A phenylalanine on the last strand of the target sat in the middle of the modelled binding site, with several binder side chains gathered around it. The target was a PDZ domain-containing protein from Methylacidiphilum kamchatkense, and the binder was a nanobody, numbered here sequentially along its chain. All structures and binding outcomes below were predicted in silico, and none was measured.

Target sequence: MTVTGDLQNVFGGLHVVDLDPTLRSRLSLSPKATGIYLVDVEGGYPAFDLLYPGDVIEEIRRPGSAPIKIHSVAEFLQLINQIPATESVAVFLQRGNNQMFVLLKP

Starting nanobody: QVQLVESGGGLVQPGGRLRLSCAASGFKLEIDIVQWYRQSPGTERELVAAITSDDSLRDYGDSVKGRFTISRDNAKTTVYLEMNSLKPEDTATYYCSAQSGSHFYWGRGTQVTVSS

That phenylalanine, target Phe101, lay in a strand running on through Val102 and Leu103 toward Lys105, with Arg61, Ala90 and Phe92 on nearby strands and Leu50 in a loop. The starting nanobody, which reached this surface with all three CDRs and some framework, was the first working design.

The first variant put leucine in place of Ile33, a CDR1 residue resting on target Phe101. It behaved as an improved binder in the prediction and became the working design. Leucine kept Phe101 and also reached target Val102, while binder Thr52 took over from Asp32 against target Leu103. Moving the branch point farther from the backbone probably fitted the strand better.

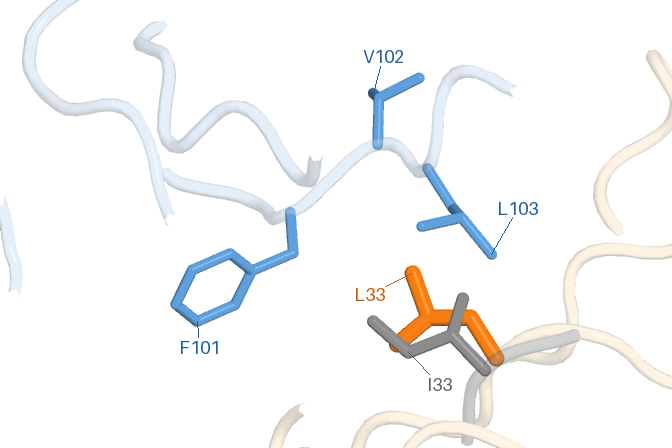
Leucine in place of Ile33 beside target Phe101, Val102 and Leu103, with the old side chain gray, the new one orange and target residues blue. These views use one predicted model apiece and draw its polar contacts as dashes; the text follows the consensus of the predictions, so the two can differ.

Next came tyrosine in place of Leu33, which touched target Phe101 and Val102, with asparagine in place of Asp59, a CDR2 residue that met Phe101 and formed a salt bridge with target Arg61. The bottom line was much poorer predicted binding, and the pair was dropped. Tyr33 traded Val102 for target Ala90 and Leu103, the salt bridge disappeared, and binder Ala50 and Leu57 came off Phe101. Crowding by the ring was plausible, but the two effects could not be separated.

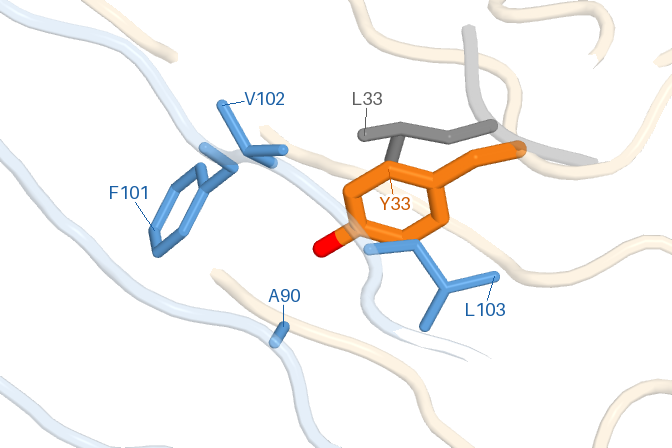
Tyrosine in place of Leu33, with target Ala90, Phe101, Val102 and Leu103.

Threonine was tried in place of Ser102, which lay against target Leu50 from CDR3. Predicted binding moved in neither direction, so serine stayed. Threonine added a contact with target Asp49, apparently too peripheral to matter much.

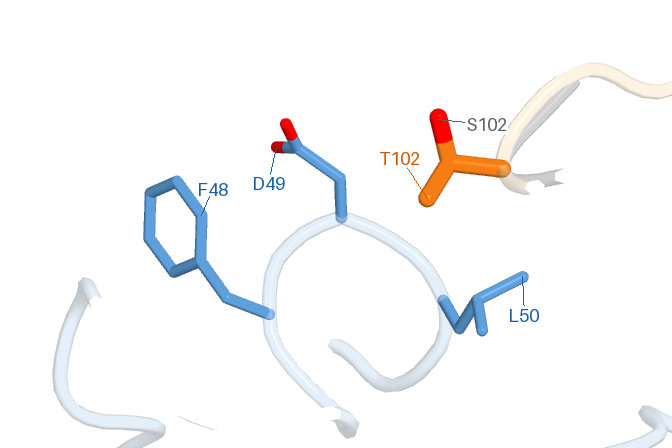
Threonine in place of Ser102, with target Phe48, Asp49 and Leu50.

One variant combined arginine in place of Leu57, which leaned on target Arg61 and Phe101 from CDR2, with methionine in place of CDR3's Gln99, which touched target Leu103 and hydrogen-bonded to its backbone. It was predicted to be a severely compromised binder and was discarded. The model could not place it reliably. Repulsion from Arg61 or loss of the hydrogen bond could each have contributed.

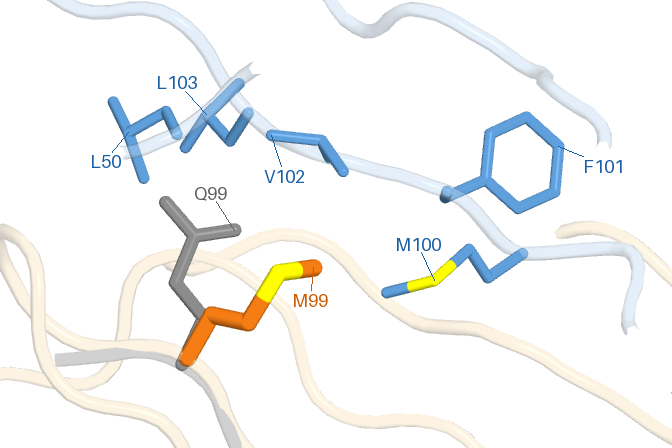
Methionine in place of Gln99, laid onto the earlier design's pose, with target Leu50 and Met100 through Leu103.

Tyrosine went in place of Asp32, the CDR1 partner in a salt bridge with target Lys105. The result was far poorer predicted binding, and aspartate was kept. No dependable binding arrangement emerged, suggesting that this position needed the negative charge, the smaller size, or both.

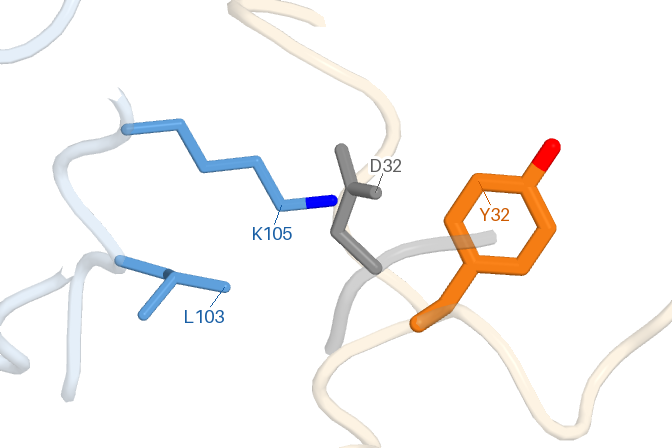
Tyrosine in place of Asp32, with target Leu103 and Lys105.

Methionine was put in place of Gln35, a CDR1 residue that touched target Phe101 and hydrogen-bonded to its backbone. Computed binding went down, and the substitution was set aside. Methionine still met Phe101, but the hydrogen bond was gone and binder Leu33 lost target Val102. A side chain of similar length apparently could not stand in for the amide.

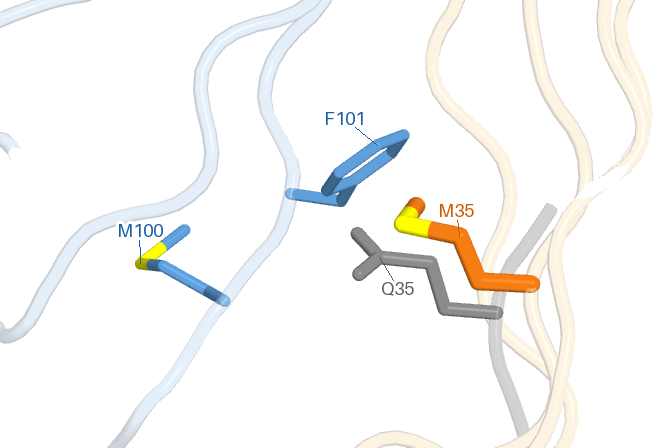
Methionine in place of Gln35, with target Met100 and Phe101.

Isoleucine was tried in place of Asp55, a CDR2 residue with no consistent target contact. The variant was modelled as an improved binder and became the working design. Ile55 nestled against target Arg61, Pro63, Ser88 and Ala90. Binder Asp54 gained target Leu103 and a salt bridge with Lys105, while binder Thr52 and Ser56 lost their contacts. The branched hydrophobic group seemed to seat the loop on a patch that aspartate had left unused.

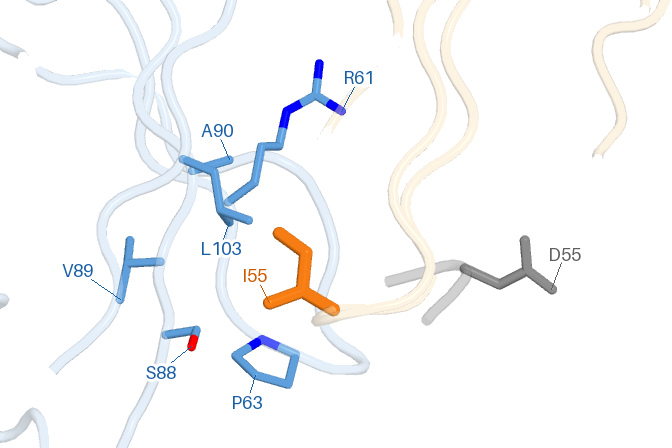
Isoleucine in place of Asp55, with the old binder laid onto the new pose, near target Arg61, Pro63, Ser88 and Ala90.

Asparagine in place of Glu30 altered a CDR1 residue that only grazed target Lys105. Predicted binding was essentially unaffected, and glutamate stayed. Asparagine was just as marginal a contact, so the charge here probably contributed little.

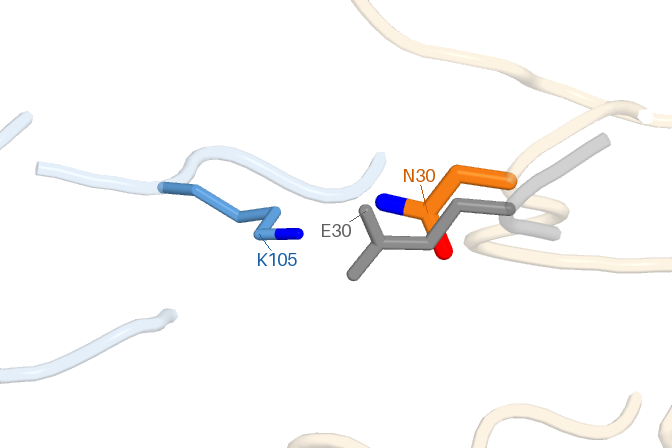
Asparagine in place of Glu30, with target Lys105.

Proline went in place of Leu57, the side chain against target Arg61 and Phe101. Predicted binding fell steeply, and leucine was retained. Proline held no lasting contact, and although binder Ser56 gained a hydrogen bond to Arg61, binder Asp54 lost target Leu103 and Lys105. The short, rigid residue probably both uncovered Phe101 and reshaped CDR2.

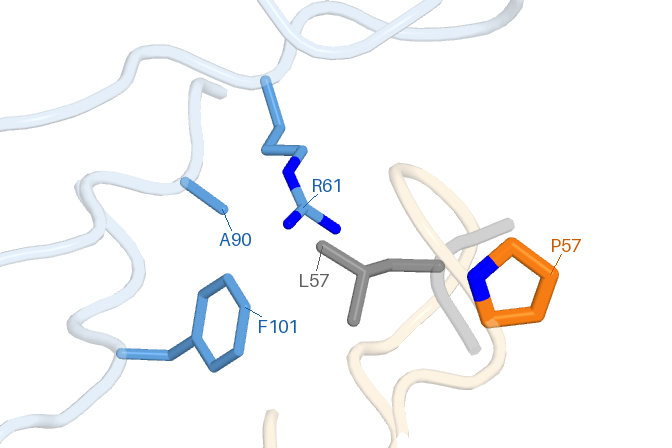
Proline in place of Leu57, with target Arg61, Ala90 and Phe101.

Leucine was tried in place of Ser102, next to target Leu50. The variant was computed to be about equivalent to the working design and was not adopted. Leucine touched Leu50 while binder Phe104 let go of it, perhaps an even exchange.

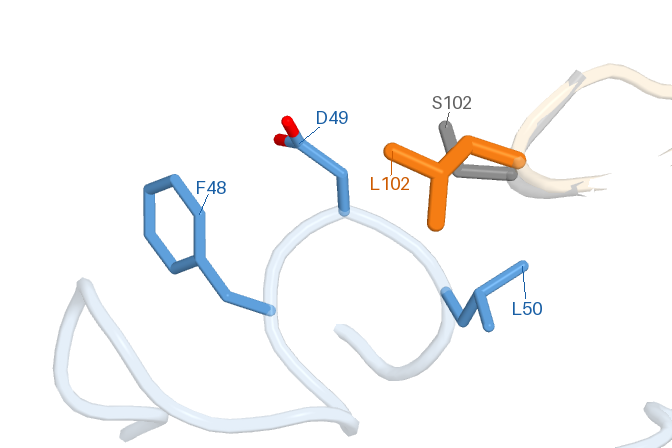
Leucine in place of Ser102, with target Phe48, Asp49 and Leu50.

Phenylalanine in place of Gln99 changed the binder residue hydrogen-bonded to the backbone of target Leu103. The bottom line was far weaker predicted binding, and glutamine stayed. The ring lay against target Leu50 and Val102, while binder Ser102 and Phe104 both lost Leu50. It seemed to have given up a backbone anchor only to displace its neighbours.

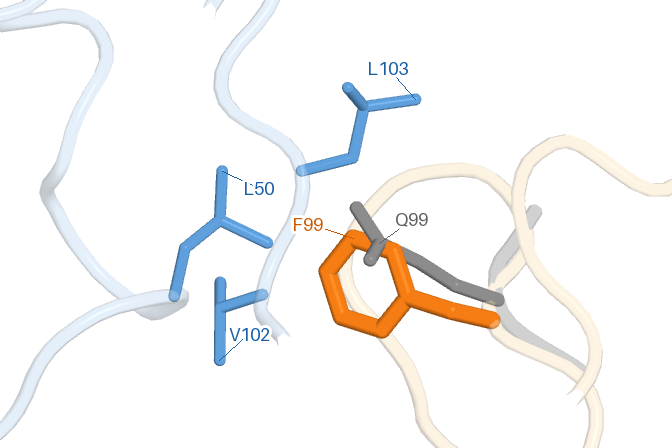
Phenylalanine in place of Gln99, with target Leu50, Val102 and Leu103.

Arginine went in place of Phe104, a CDR3 residue covering target Leu50, Met100 and Val102. Modelled binding showed no clear shift, so phenylalanine remained. Arginine gave up that packing and came near the like charge of target Arg95, but it hydrogen-bonded to the backbone of target Phe101, as binder Tyr37 now did to that of target Gln99. The new bonds may have offset the losses.

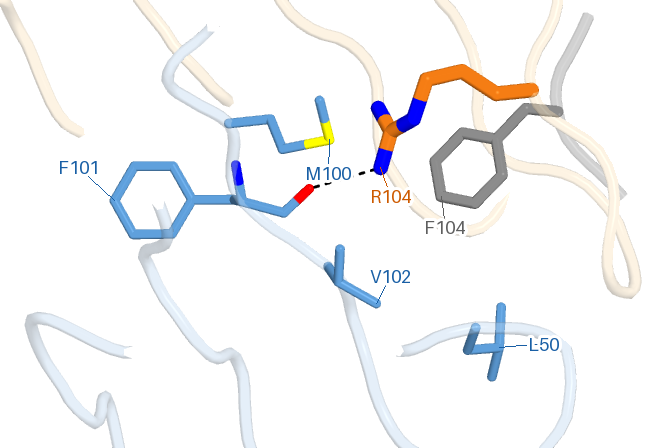
Arginine in place of Phe104, with target Leu50, Met100, Phe101 and Val102.

Another variant carried tyrosine in place of Leu33, over target Phe101 and Val102, and tyrosine in place of binder Gln99, at target Leu103. It behaved in the model as a heavily compromised binder and was dropped. No trustworthy complex was obtained. Neither substitution could be singled out, though earlier variants with a ring at either position had also fared badly.

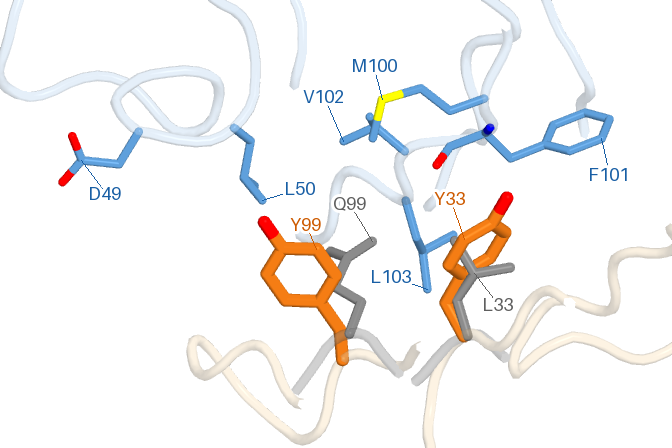
Tyrosines in place of Gln99 and Leu33, laid onto the earlier design's pose, with target Asp49, Leu50 and Met100 through Leu103.

Phenylalanine was then tried alone in place of Leu33, the contact for target Phe101 and Val102. Predicted binding was poorer, and leucine was kept. The ring retained Phe101 but swapped Val102 for target Leu103, much as tyrosine had. The space seemed better suited to a medium aliphatic side chain.

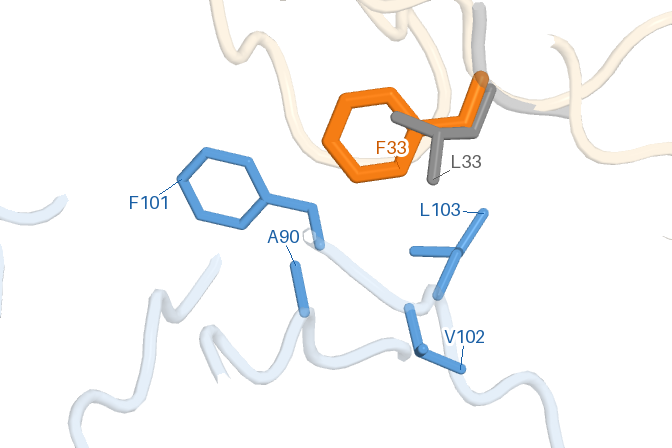
Phenylalanine in place of Leu33, with target Ala90, Phe101, Val102 and Leu103.

Alanine went in place of Ile55, which sat on target Arg61, Pro63, Ser88 and Ala90. Predicted binding moved downward, and isoleucine stayed. Alanine made no stable contact, and binder Asp54 lost target Leu103 and Lys105. A lone methyl group was probably too small to hold the loop on the patch.

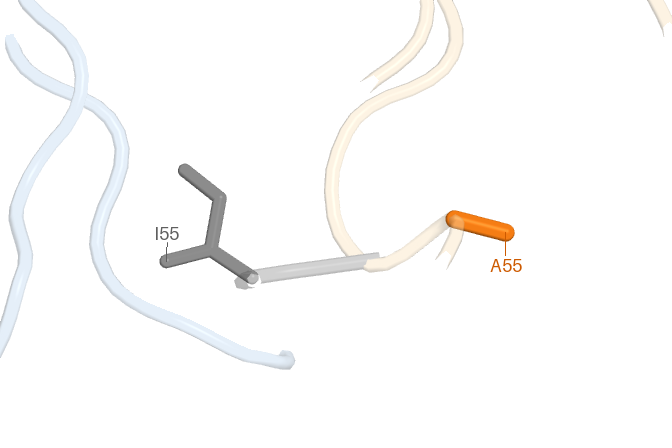
Alanine in place of Ile55, with the old binder laid onto the new pose and no target residue close enough to draw.

Tyrosine in place of Ile55, on that same patch, was paired with tyrosine in place of Asp59, which met target Arg61 and Phe101. The variant was predicted to be roughly the equal of the working design and was not carried forward. Tyr55 found no regular partner, Tyr59 touched only Phe101, and the salt bridges from binder positions 54 and 59 were both lost. These contacts did not explain the level result, though a benefit from Tyr59 might have masked a cost.

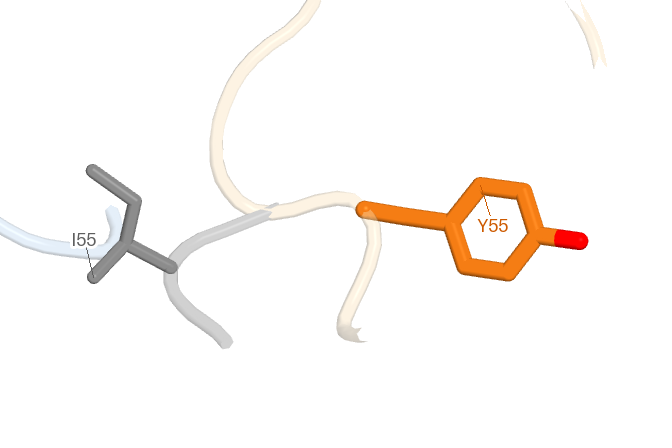
Tyrosine in place of Ile55, with the old binder laid onto the new pose and no target residue near enough to show.

Arginine was put in place of Ser102, beside target Leu50. The outcome was little change in predicted binding, and serine stayed. Arginine kept Leu50 and hydrogen-bonded to the backbone of target Pro46 and Phe48, while binder Phe104 lost Leu50. Such bonds at the rim probably competed with water for little net gain.

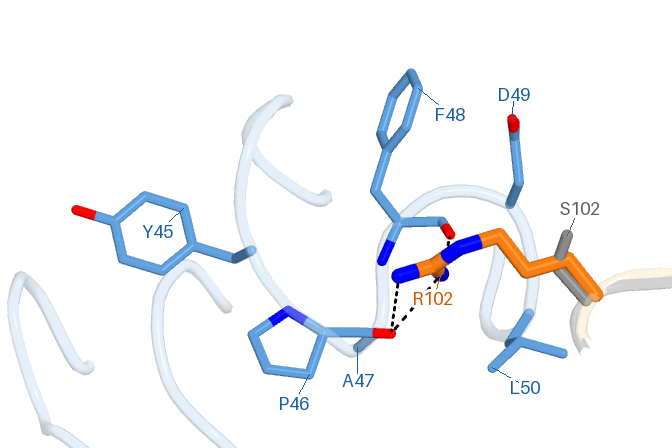
Arginine in place of Ser102, with target Tyr45 through Leu50.

Tyrosine was tried in place of Leu57, which spanned target Arg61 and Phe101. Predicted binding dropped sharply, and the substitution was rejected. Tyrosine touched and hydrogen-bonded to Arg61 but left Phe101, and binder Ile55 lost target Arg61 and Ala90. As with proline, a new hydrogen bond apparently could not make up for leucine's fit.

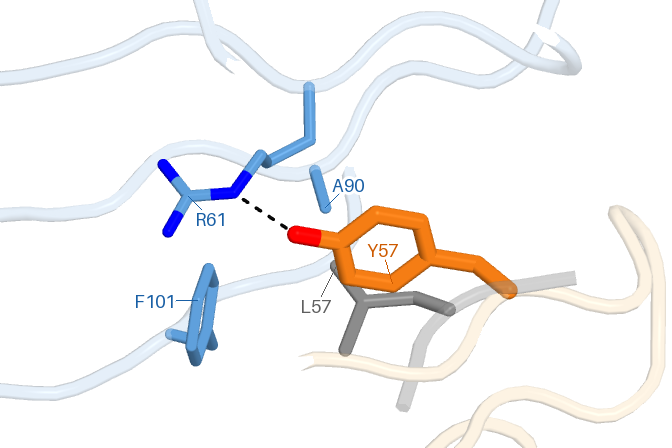
Tyrosine in place of Leu57, with target Arg61, Ala90 and Phe101.

Tyrosine in place of Asp59, the partner of target Arg61 and Phe101, was combined with threonine in place of Ser102, by target Leu50. The variant behaved as an improved binder in the prediction and became the working design. Tyr59 gave up the salt bridge and lay against target Phe92 and Phe101, while Thr102 touched target Asp49 and Leu50. Binder Asp32 regained target Leu103, and binder Phe104 lost Leu50. Aromatic packing was a plausible explanation, since threonine had earlier been neutral, but Tyr59 was never tested alone.

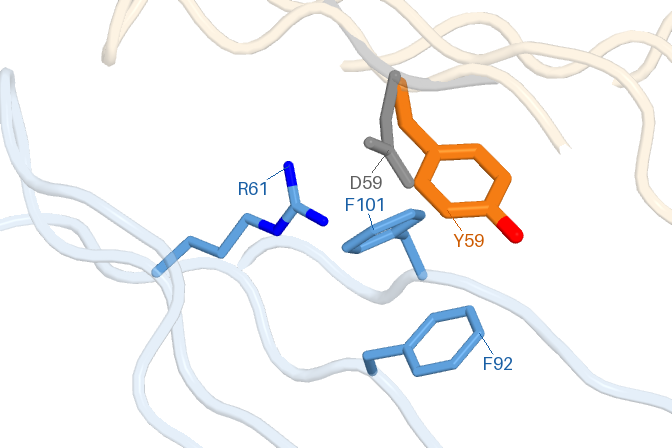
Tyrosine in place of Asp59, with target Arg61, Phe92 and Phe101.

That variant, carrying Leu33, Ile55, Tyr59 and Thr102, was the best overall. Its interface was modelled with confidence, and its predicted binding was far better than at the start.

Final nanobody: QVQLVESGGGLVQPGGRLRLSCAASGFKLEIDLVQWYRQSPGTERELVAAITSDISLRYYGDSVKGRFTISRDNAKTTVYLEMNSLKPEDTATYYCSAQSGTHFYWGRGTQVTVSS

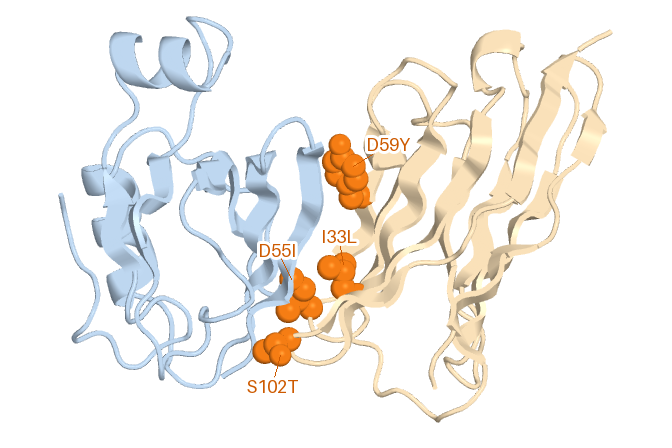
The whole final complex, with the target pale blue, the binder pale orange and the side chains that differ from the start as orange spheres.

For this target, the predictions favored close hydrophobic packing around its Phe101, with leucines at binder positions 33 and 57 and possibly tyrosine at 59, reaching target Phe92. They favored glutamines at binder positions 35 and 99, bonded to the backbone of target Phe101 and Leu103. Isoleucine at binder position 55 suited the patch at target Pro63 and Ala90, and aspartate at 32, joined by Asp54, suited target Lys105. Binder positions 30, 102 and 104 tolerated the substitutions tried. The changes to avoid, by these predictions, were rings at binder positions 32, 33, 57 and 99, proline at 57, trimming 55 to alanine, and trading either glutamine's backbone hydrogen bond for hydrophobic bulk.